# Recognizing a basic, partly hydrophobic surface on a ProP effector

A protein surface that mixes exposed hydrocarbon with lysines and arginines poses a double problem: a partner must cover the greasy parts while leaving the charges paired or solvated. The ProP effector from Aureimonas, represented here by what may be a single domain, offered such a surface to a 93-residue minibinder.

Target sequence: MTDTAPKPPALWTKKRGPINATAHNVEVAKTINLFLIAPIAVLPDSTDGIMRPFAIGIGAEIKARMKPDAKWSDVSRAIRKYVRSRSYLFAVAQPDAMRHDIDGNPVEPVSKADRMTAMIDWTSIKTTFEKRKSEQALVDQADQAAAA

Starting binder sequence: QKITYRELFESMSYREFTRRGRRWLRENLGIDLGDSDDFEEDEEQWFYVPVLALALLGLYNGESLETTRSQIELVRAALESDNDDFDDDFDDD

Computed backbone of the complex, before any changes:
């Protein structure tokens, strides 16, 4: 006799596989590339491109390719904005996520701990967004009622 | 002092985290994610990690069941939303 306890429903996320860059991701990638001698292949150049989790240590490779007049503080700020984006975090969180070298080649799987952390961070951002959206809708309804 | 989800995750092994979180969900919300030591073998179960974190944060921070349930329902509703194409215009300083 098998245990027939109810099973939870399937995963609530609808997306799997490659995660496309948003317009925001592309703009931040352009900012990074503007500081470099040449664009690097790991970064998306359009919204048809995908978000590629970075290899551990890629910062040193990026730093080595900076234009002579570029400041690392500006480049690192743009990198931080890029890797904290919702699409980057979601790409890192995927069960089959890979880290990529500067040429865009996969080099190793993202560790379980890093995928877990990325999933938590992504979920926190989405929850904050949905809460803010709901609160704004209530404000808009109150404004419409007052105008009536 | 209340602990964060990162402090929680760092305070115990992944195996302990998932076992304790699943126990809490089963006992308090009737959600049964099984008892397997290989929780991530079912890729559909992987995306319950944020819910497990909320359950254990509530437990170890002494939150009421109602508060913890409300937070879990907020996260589940957000994750069940088809709107994954939300704007990335948040800037971190």
């Amino acid at each position: 006799m098998t245990d027939t306890a109810p099973k939870p429903p399937a995963l609530w996320t609808k997306k799997r596989g490659p995660i496309n860059a948003t317009a925001h991701n592309v703009e931040v990638a352009k900012t990074i590339n503007l500081f470099l001698i040449a664009p690097i292949a790991v970064l998306p150049d359009s919204t048809d491109g995908i978000m590629r989790p970075f290899a551990i240590g890629i910062g040193a490779e990026i730093k080595a390719r900076m234009k002579p007049d570029a400041k690392w503080s500006d480049v690192s700020r743009a990198i931080r904005k890029y890797v904290r984006s919702r699409s980057y975090l979601f790409a890192v969180a995927q069960p089959d996520a890979m880290r990529h070298d500067i040429d865009g080649n996969p080099v190793e799987p993202v560790s379980k701990a890093d995928r877990m952390t990325a999933m938590i961070d992504w979920t926190s951002i989405k929850t904050t967004f949905e809460k803010r959206k709901s609160e704004q809708a209530l404000v808009d309804q109150a404004d419409q009622a007052a105008a009536a | 002092q209340k602990i964060t989800y990162r402090e929680l995750f760092e305070s115990m092994s992944y195996r302990e985290f998932t076992r304790r979180g699943r126990r809490w969900l089963r006992e308090n919300l009737g959600i049964d994610l099984g008892d397997s030591d290989d929780f991530e073998e079912d890729e559909e179960q992987w995306f319950y990690v944020p819910v497990l974190a909320l359950a254990l944060l509530g437990l170890y921070n002494g939150e009421s069941l109602e508060t913890t349930r409300s937070q879990i329902e907020l996260v589940r509703a957000a994750l069940e939303s088809d709107n994954d194409d939300f704007d990335d215009d948040f800037d971190d300083d």

All structures and binding outcomes described here were computed, not measured. At the start, the binder's first three helices gathered around the target helix bearing Met116, Met119 and Ile120, while its acidic tail ran past target Arg86 and Lys126. Each mutant was made from, and compared with, the running best, initially the starting design.

## The helices facing Met116 and Met119

The edit V49G removed a side chain in the binder's third helix that rested on target Met116. The variant was predicted to be affinity-lowering and was dropped. No reliable binding arrangement emerged. Glycine probably both left a gap beside the methionine and loosened the helix.

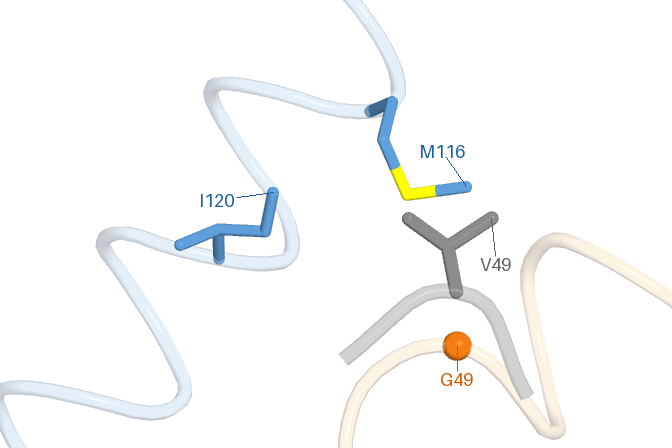
V49G beside target Met116 and Ile120, with the old side chain in gray, the new in orange and target residues in blue. Dashes in these pictures mark polar contacts in a single prediction; the text follows the consensus of the predictions, so the two can differ.

F17P replaced a ring in the binder's second helix that also lay against Met116. The mutant's modelled grip was looser than before, and it was set aside. Its position on the target was uncertain. Proline lacks both the aromatic face that suits methionine and the backbone NH that a helix needs, and either loss could have mattered.

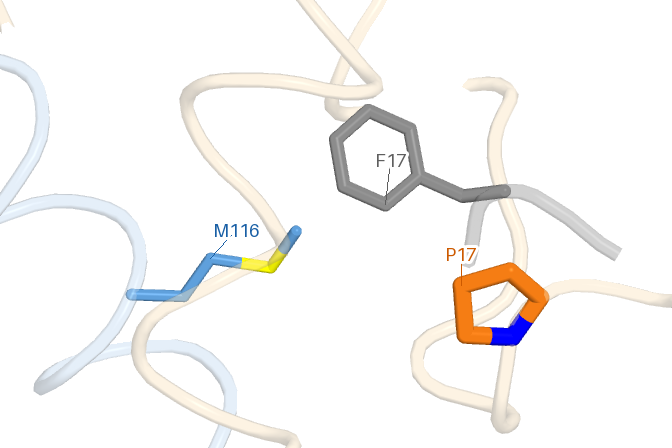
F17P, laid onto the earlier design's pose, near target Met116.

F47I changed a third-helix residue that contacted target Trp12 and Met119. With it, the design became a stronger predicted binder and the new running best. Ile47 only grazed those residues. Binder Pro50 gained contact with target Ile120, while binder Glu43 lost its salt bridge to Arg16 and binder Leu79 left Trp12. A smaller side chain may have let the helix settle differently, but the contacts did not clearly explain the gain.

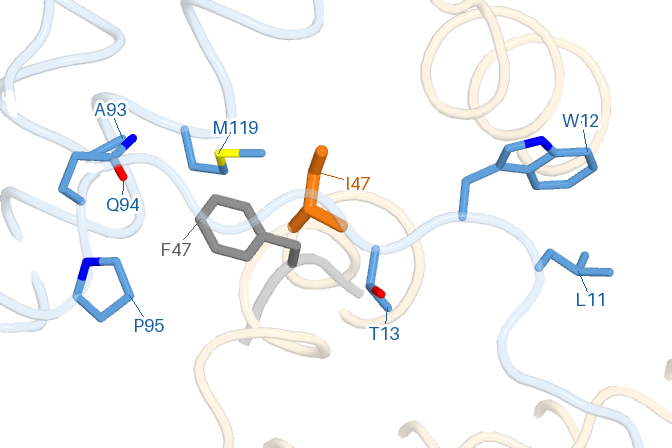
F47I among target Leu11, Trp12, Thr13, Ala93, Gln94, Pro95 and Met119.

## The base of the acidic tail

One mutant combined E80V, D84M and F86L. Glu80, in the binder's fourth helix, had no lasting partner. In the tail, Asp84 formed a salt bridge with target Arg16, Phe86 lay against target Arg86, Trp122, Ile125, Lys126 and Phe129, and both made backbone hydrogen bonds to Arg86. The variant was annotated as strongly affinity-lowering in the prediction and was discarded. It could not be placed reliably. Losing acids near a basic surface and shrinking a well-surrounded ring were plausible causes, though inseparable here.

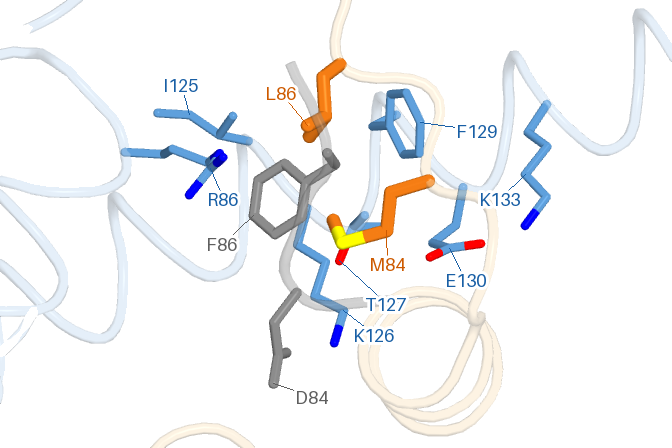
F86L and D84M, laid onto the earlier design's pose, with target Arg86, Ile125, Lys126, Phe129 and Glu130 among the residues drawn.

## The central helix and its margins

A53N enlarged a third-helix residue that brushed target Ile120. The computed grip was far looser, and Ala53 was retained. No dependable complex was obtained. The larger, polar amide probably fitted poorly beside a hydrocarbon side chain that could offer it no hydrogen bond.

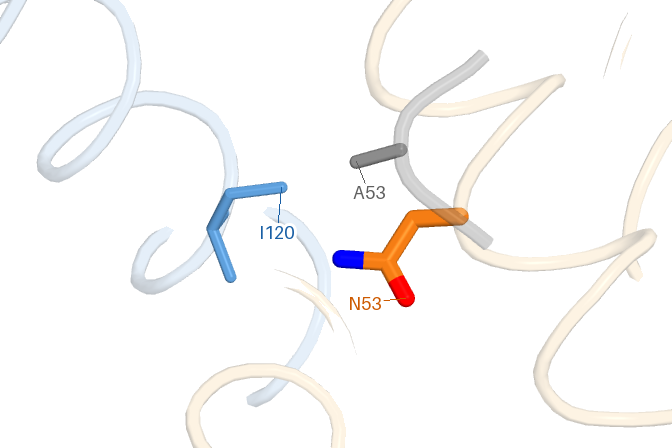
A53N next to target Ile120.

E40D, E44T and V75T came together. Binder Glu40, in a loop, paired with target Lys112; Glu44, in the third helix, touched Thr13; and Val75, in the fourth, skimmed Thr123 and Thr127. The mutant was expected to bind much like the running best and was not adopted. Asp40 scarcely reached Lys112, Thr44 grazed Ala10, and Thr75 kept the valine's light contacts, while binder Asp92 gained a salt bridge to target Lys81. The lost ion pair was perhaps dispensable, or else compensated.

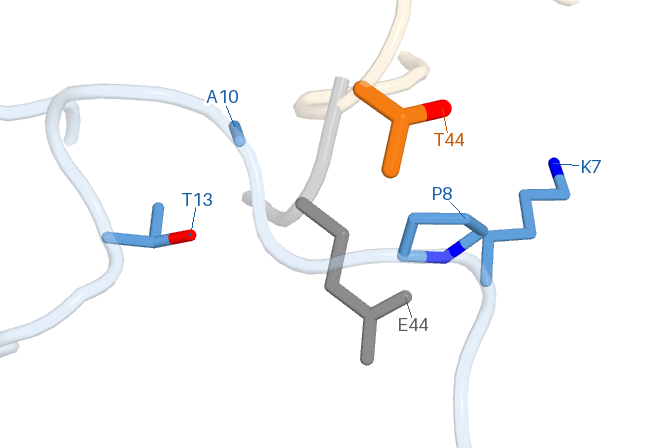
E44T near target Lys7, Pro8, Ala10 and Thr13.

D32S altered a binder loop residue with no persistent target contact. The variant was classed as affinity-preserving by the prediction and was not kept. Serine found no partner either, suggesting that this charge contributed little to recognition.

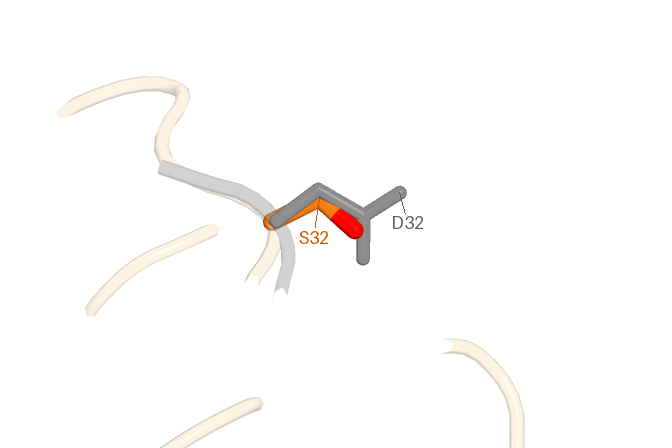
D32S, with the old binder laid onto the new pose and no target residue near enough to draw.

## The site beside Arg115

W46F trimmed a third-helix ring that lay on target Arg115 and Met116. The predicted grip was far tighter, and this mutant became the running best. Phe46 kept both contacts and added Met119, while binder Glu43 gained a salt bridge to Arg115. The smaller, wholly nonpolar ring probably seated better between the methionines, allowing the nearby charges to meet.

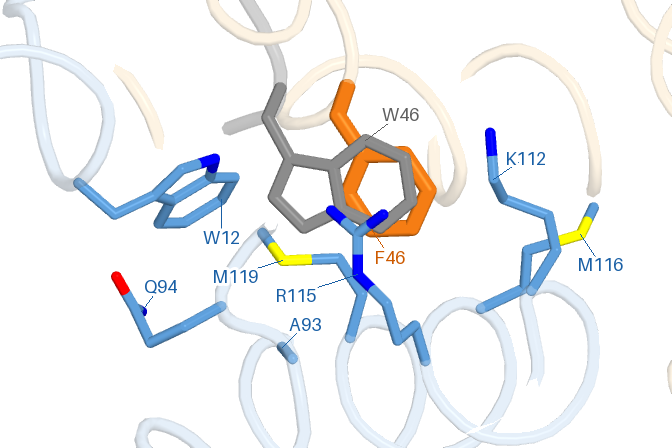
W46F among target Trp12, Ala93, Gln94, Lys112, Arg115, Met116 and Met119.

The next mutant carried Y14R, F46W and D92L. Binder Tyr14, in the second helix, covered target Lys112 and Met116; Phe46 held the contacts just described; and Asp92 had no steady partner. With these swaps the design was a much weaker predicted binder and was rejected. Its placement was unresolved. Restoring tryptophan undid a favorable edit, and Arg14 may have been repelled by Lys112, but no edit's share could be isolated.

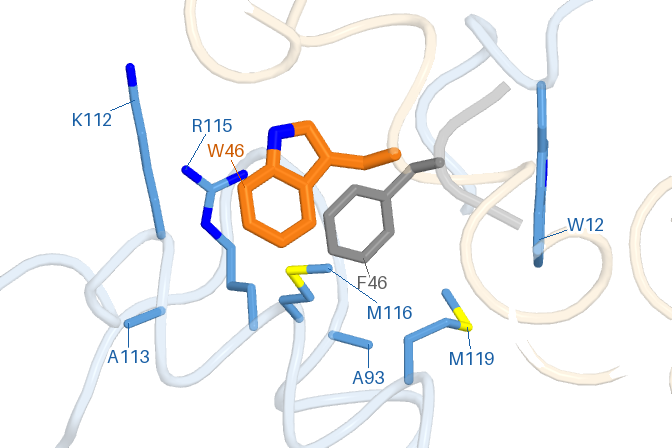
F46W with target Trp12, Ala93, Lys112, Ala113, Arg115, Met116 and Met119.

## The polar rim

Y5R, L74D and R76L were introduced together. Tyr5, in the binder's first helix, touched target Thr117 and Ile120 and hydrogen-bonded to Asp121. In the fourth helix, Leu74 grazed target Thr127, and Arg76 grazed Ala5 and Pro6. The variant was predicted to be affinity-enhancing, and all three edits entered the running best.

Arg5 stayed against Ile120 and formed a salt bridge with Asp121, Asp74 paired with target Lys131, and Leu76 just reached Pro6. Binder Val49 gained contact with Ile120 and Ala78 with Glu130, while Leu79 lost Thr123. Charge complementarity at the rim was a likely contributor, although no edit was tested alone.

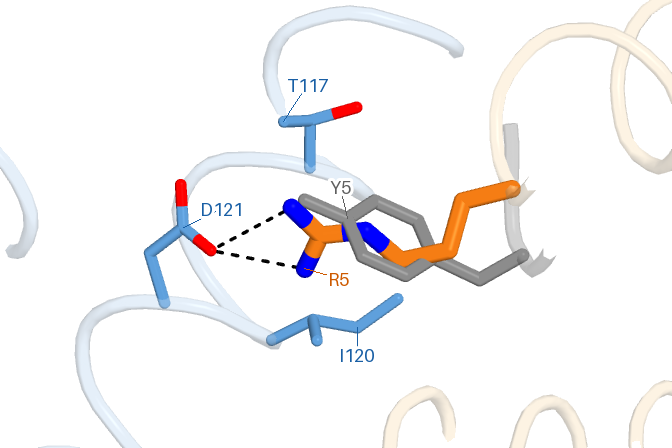
Y5R beside target Thr117, Ile120 and Asp121.

Q1S changed the binder's first residue, which made no sustained target contact. The modelled grip was no tighter or looser, so Gln1 stayed. Serine likewise remained unengaged, and binder Glu43 lost a backbone hydrogen bond to target Trp12 at no evident cost.

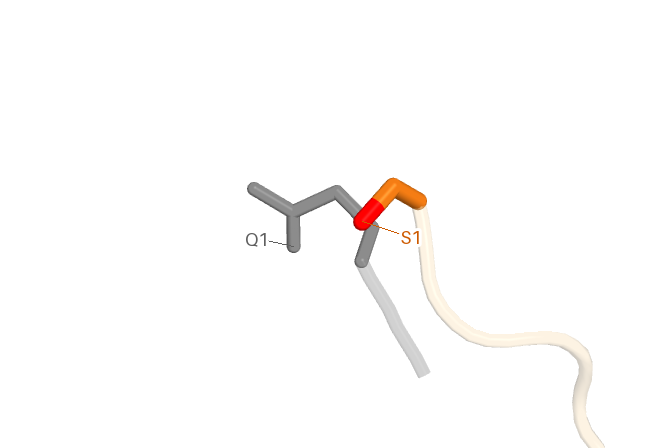
Q1S, with no target residue close enough to be drawn.

## The faces toward Met116 and Lys126

F9R, F17Y and A78S formed one mutant. Binder Phe9, in the first helix, covered target Met116 and Ile120, and Phe17 adjoined Met116. Ala78, in the fourth helix, nestled against target Lys126, Thr127 and Glu130, with a backbone hydrogen bond to Lys126. The design came out a far weaker predicted binder and was abandoned. No trustworthy arrangement was found. Each edit added polarity at a packed position; a charge on the hydrophobic patch seemed the likeliest problem, but was not tested separately.

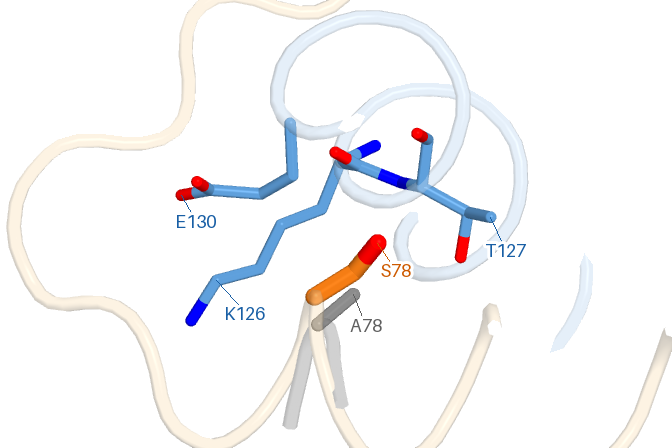
A78S, laid onto the earlier design's pose, near target Lys126, Thr127 and Glu130.

N83S shortened a tail residue that lightly touched target Lys126, Phe129 and Glu130. The variant was computed to be affinity-preserving and was not carried forward. Ser83 made a backbone hydrogen bond to Lys126, binder Tyr48 made one to the backbone of target Pro6, and binder Phe90 reached Phe129. These additions may have done little more than replace interactions with water.

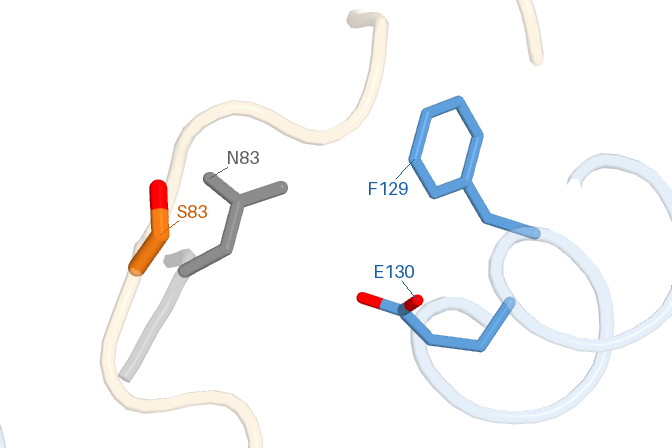
N83S near target Phe129 and Glu130.

## The periphery

L59A, Y60A and E66A truncated residues in the binder's third and fourth helices, none in steady contact with the target. The expected grip was essentially unchanged, and the edits were left out. The alanines made no lasting contacts, although binder Phe90 picked up target Thr128. The original side chains apparently mattered little to the modelled interface.

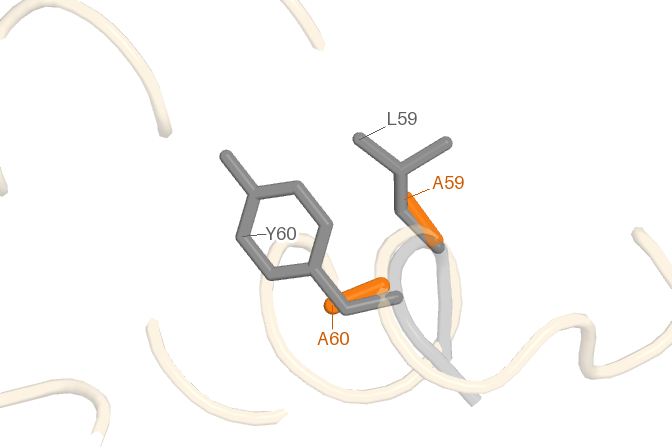
L59A and Y60A, with no target residue within drawing range.

F90Y added a hydroxyl to a tail ring that rested on target Ile125. With this swap the design was predicted to bind like the running best, which stood. Tyr90 held no steady contact, suggesting that this part of the tail was only loosely engaged.

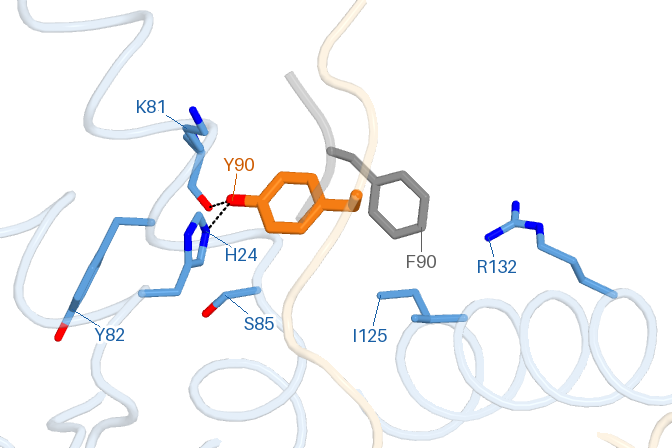
F90Y with target His24, Lys81, Tyr82, Ser85, Ile125 and Arg132.

## The assembled interface

The best design overall carried Y5R, W46F, F47I, L74D and R76L. It was predicted to bind far better than the start, with a confidently modelled interface.

Final binder sequence: QKITRRELFESMSYREFTRRGRRWLRENLGIDLGDSDDFEEDEEQFIYVPVLALALLGLYNGESLETTRSQIEDVLAALESDNDDFDDDFDDD

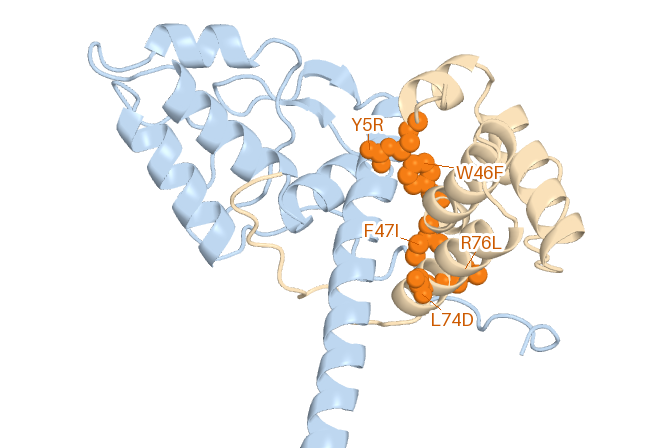
The whole final complex, with the target in pale blue, the binder in pale orange and side chains that differ from the start as orange spheres.

The predictions favored a close-fitting nonpolar cover for target Met116, Met119 and Ile120, supplied by binder Phe9, Phe17, Phe46, Val49, Pro50 and Ala53, with Tyr14 bridging toward target Lys112. Bigger was not necessarily better: phenylalanine was preferred to tryptophan at binder position 46, and isoleucine to phenylalanine at 47, beside target Trp12.

Around that core, the favored design matched charges: binder Arg5 to target Asp121, Asp74 to Lys131, and Glu43 to Lys112 and Arg115. It kept a small Ala78 against target Lys126 and an acidic tail near Arg86, with binder Phe86 lodged by target Trp122, Ile125 and Phe129.

The predictions argued against glycine at binder position 49, proline at 17 and asparagine at 53. Less specifically, because those edits came in groups, they disfavored arginines beside the hydrophobic patch and stripping the acids and ring from the base of the tail. Binder positions 1, 32, 59, 60, 66, 83 and 90 tolerated the edits tried, with no predicted gain.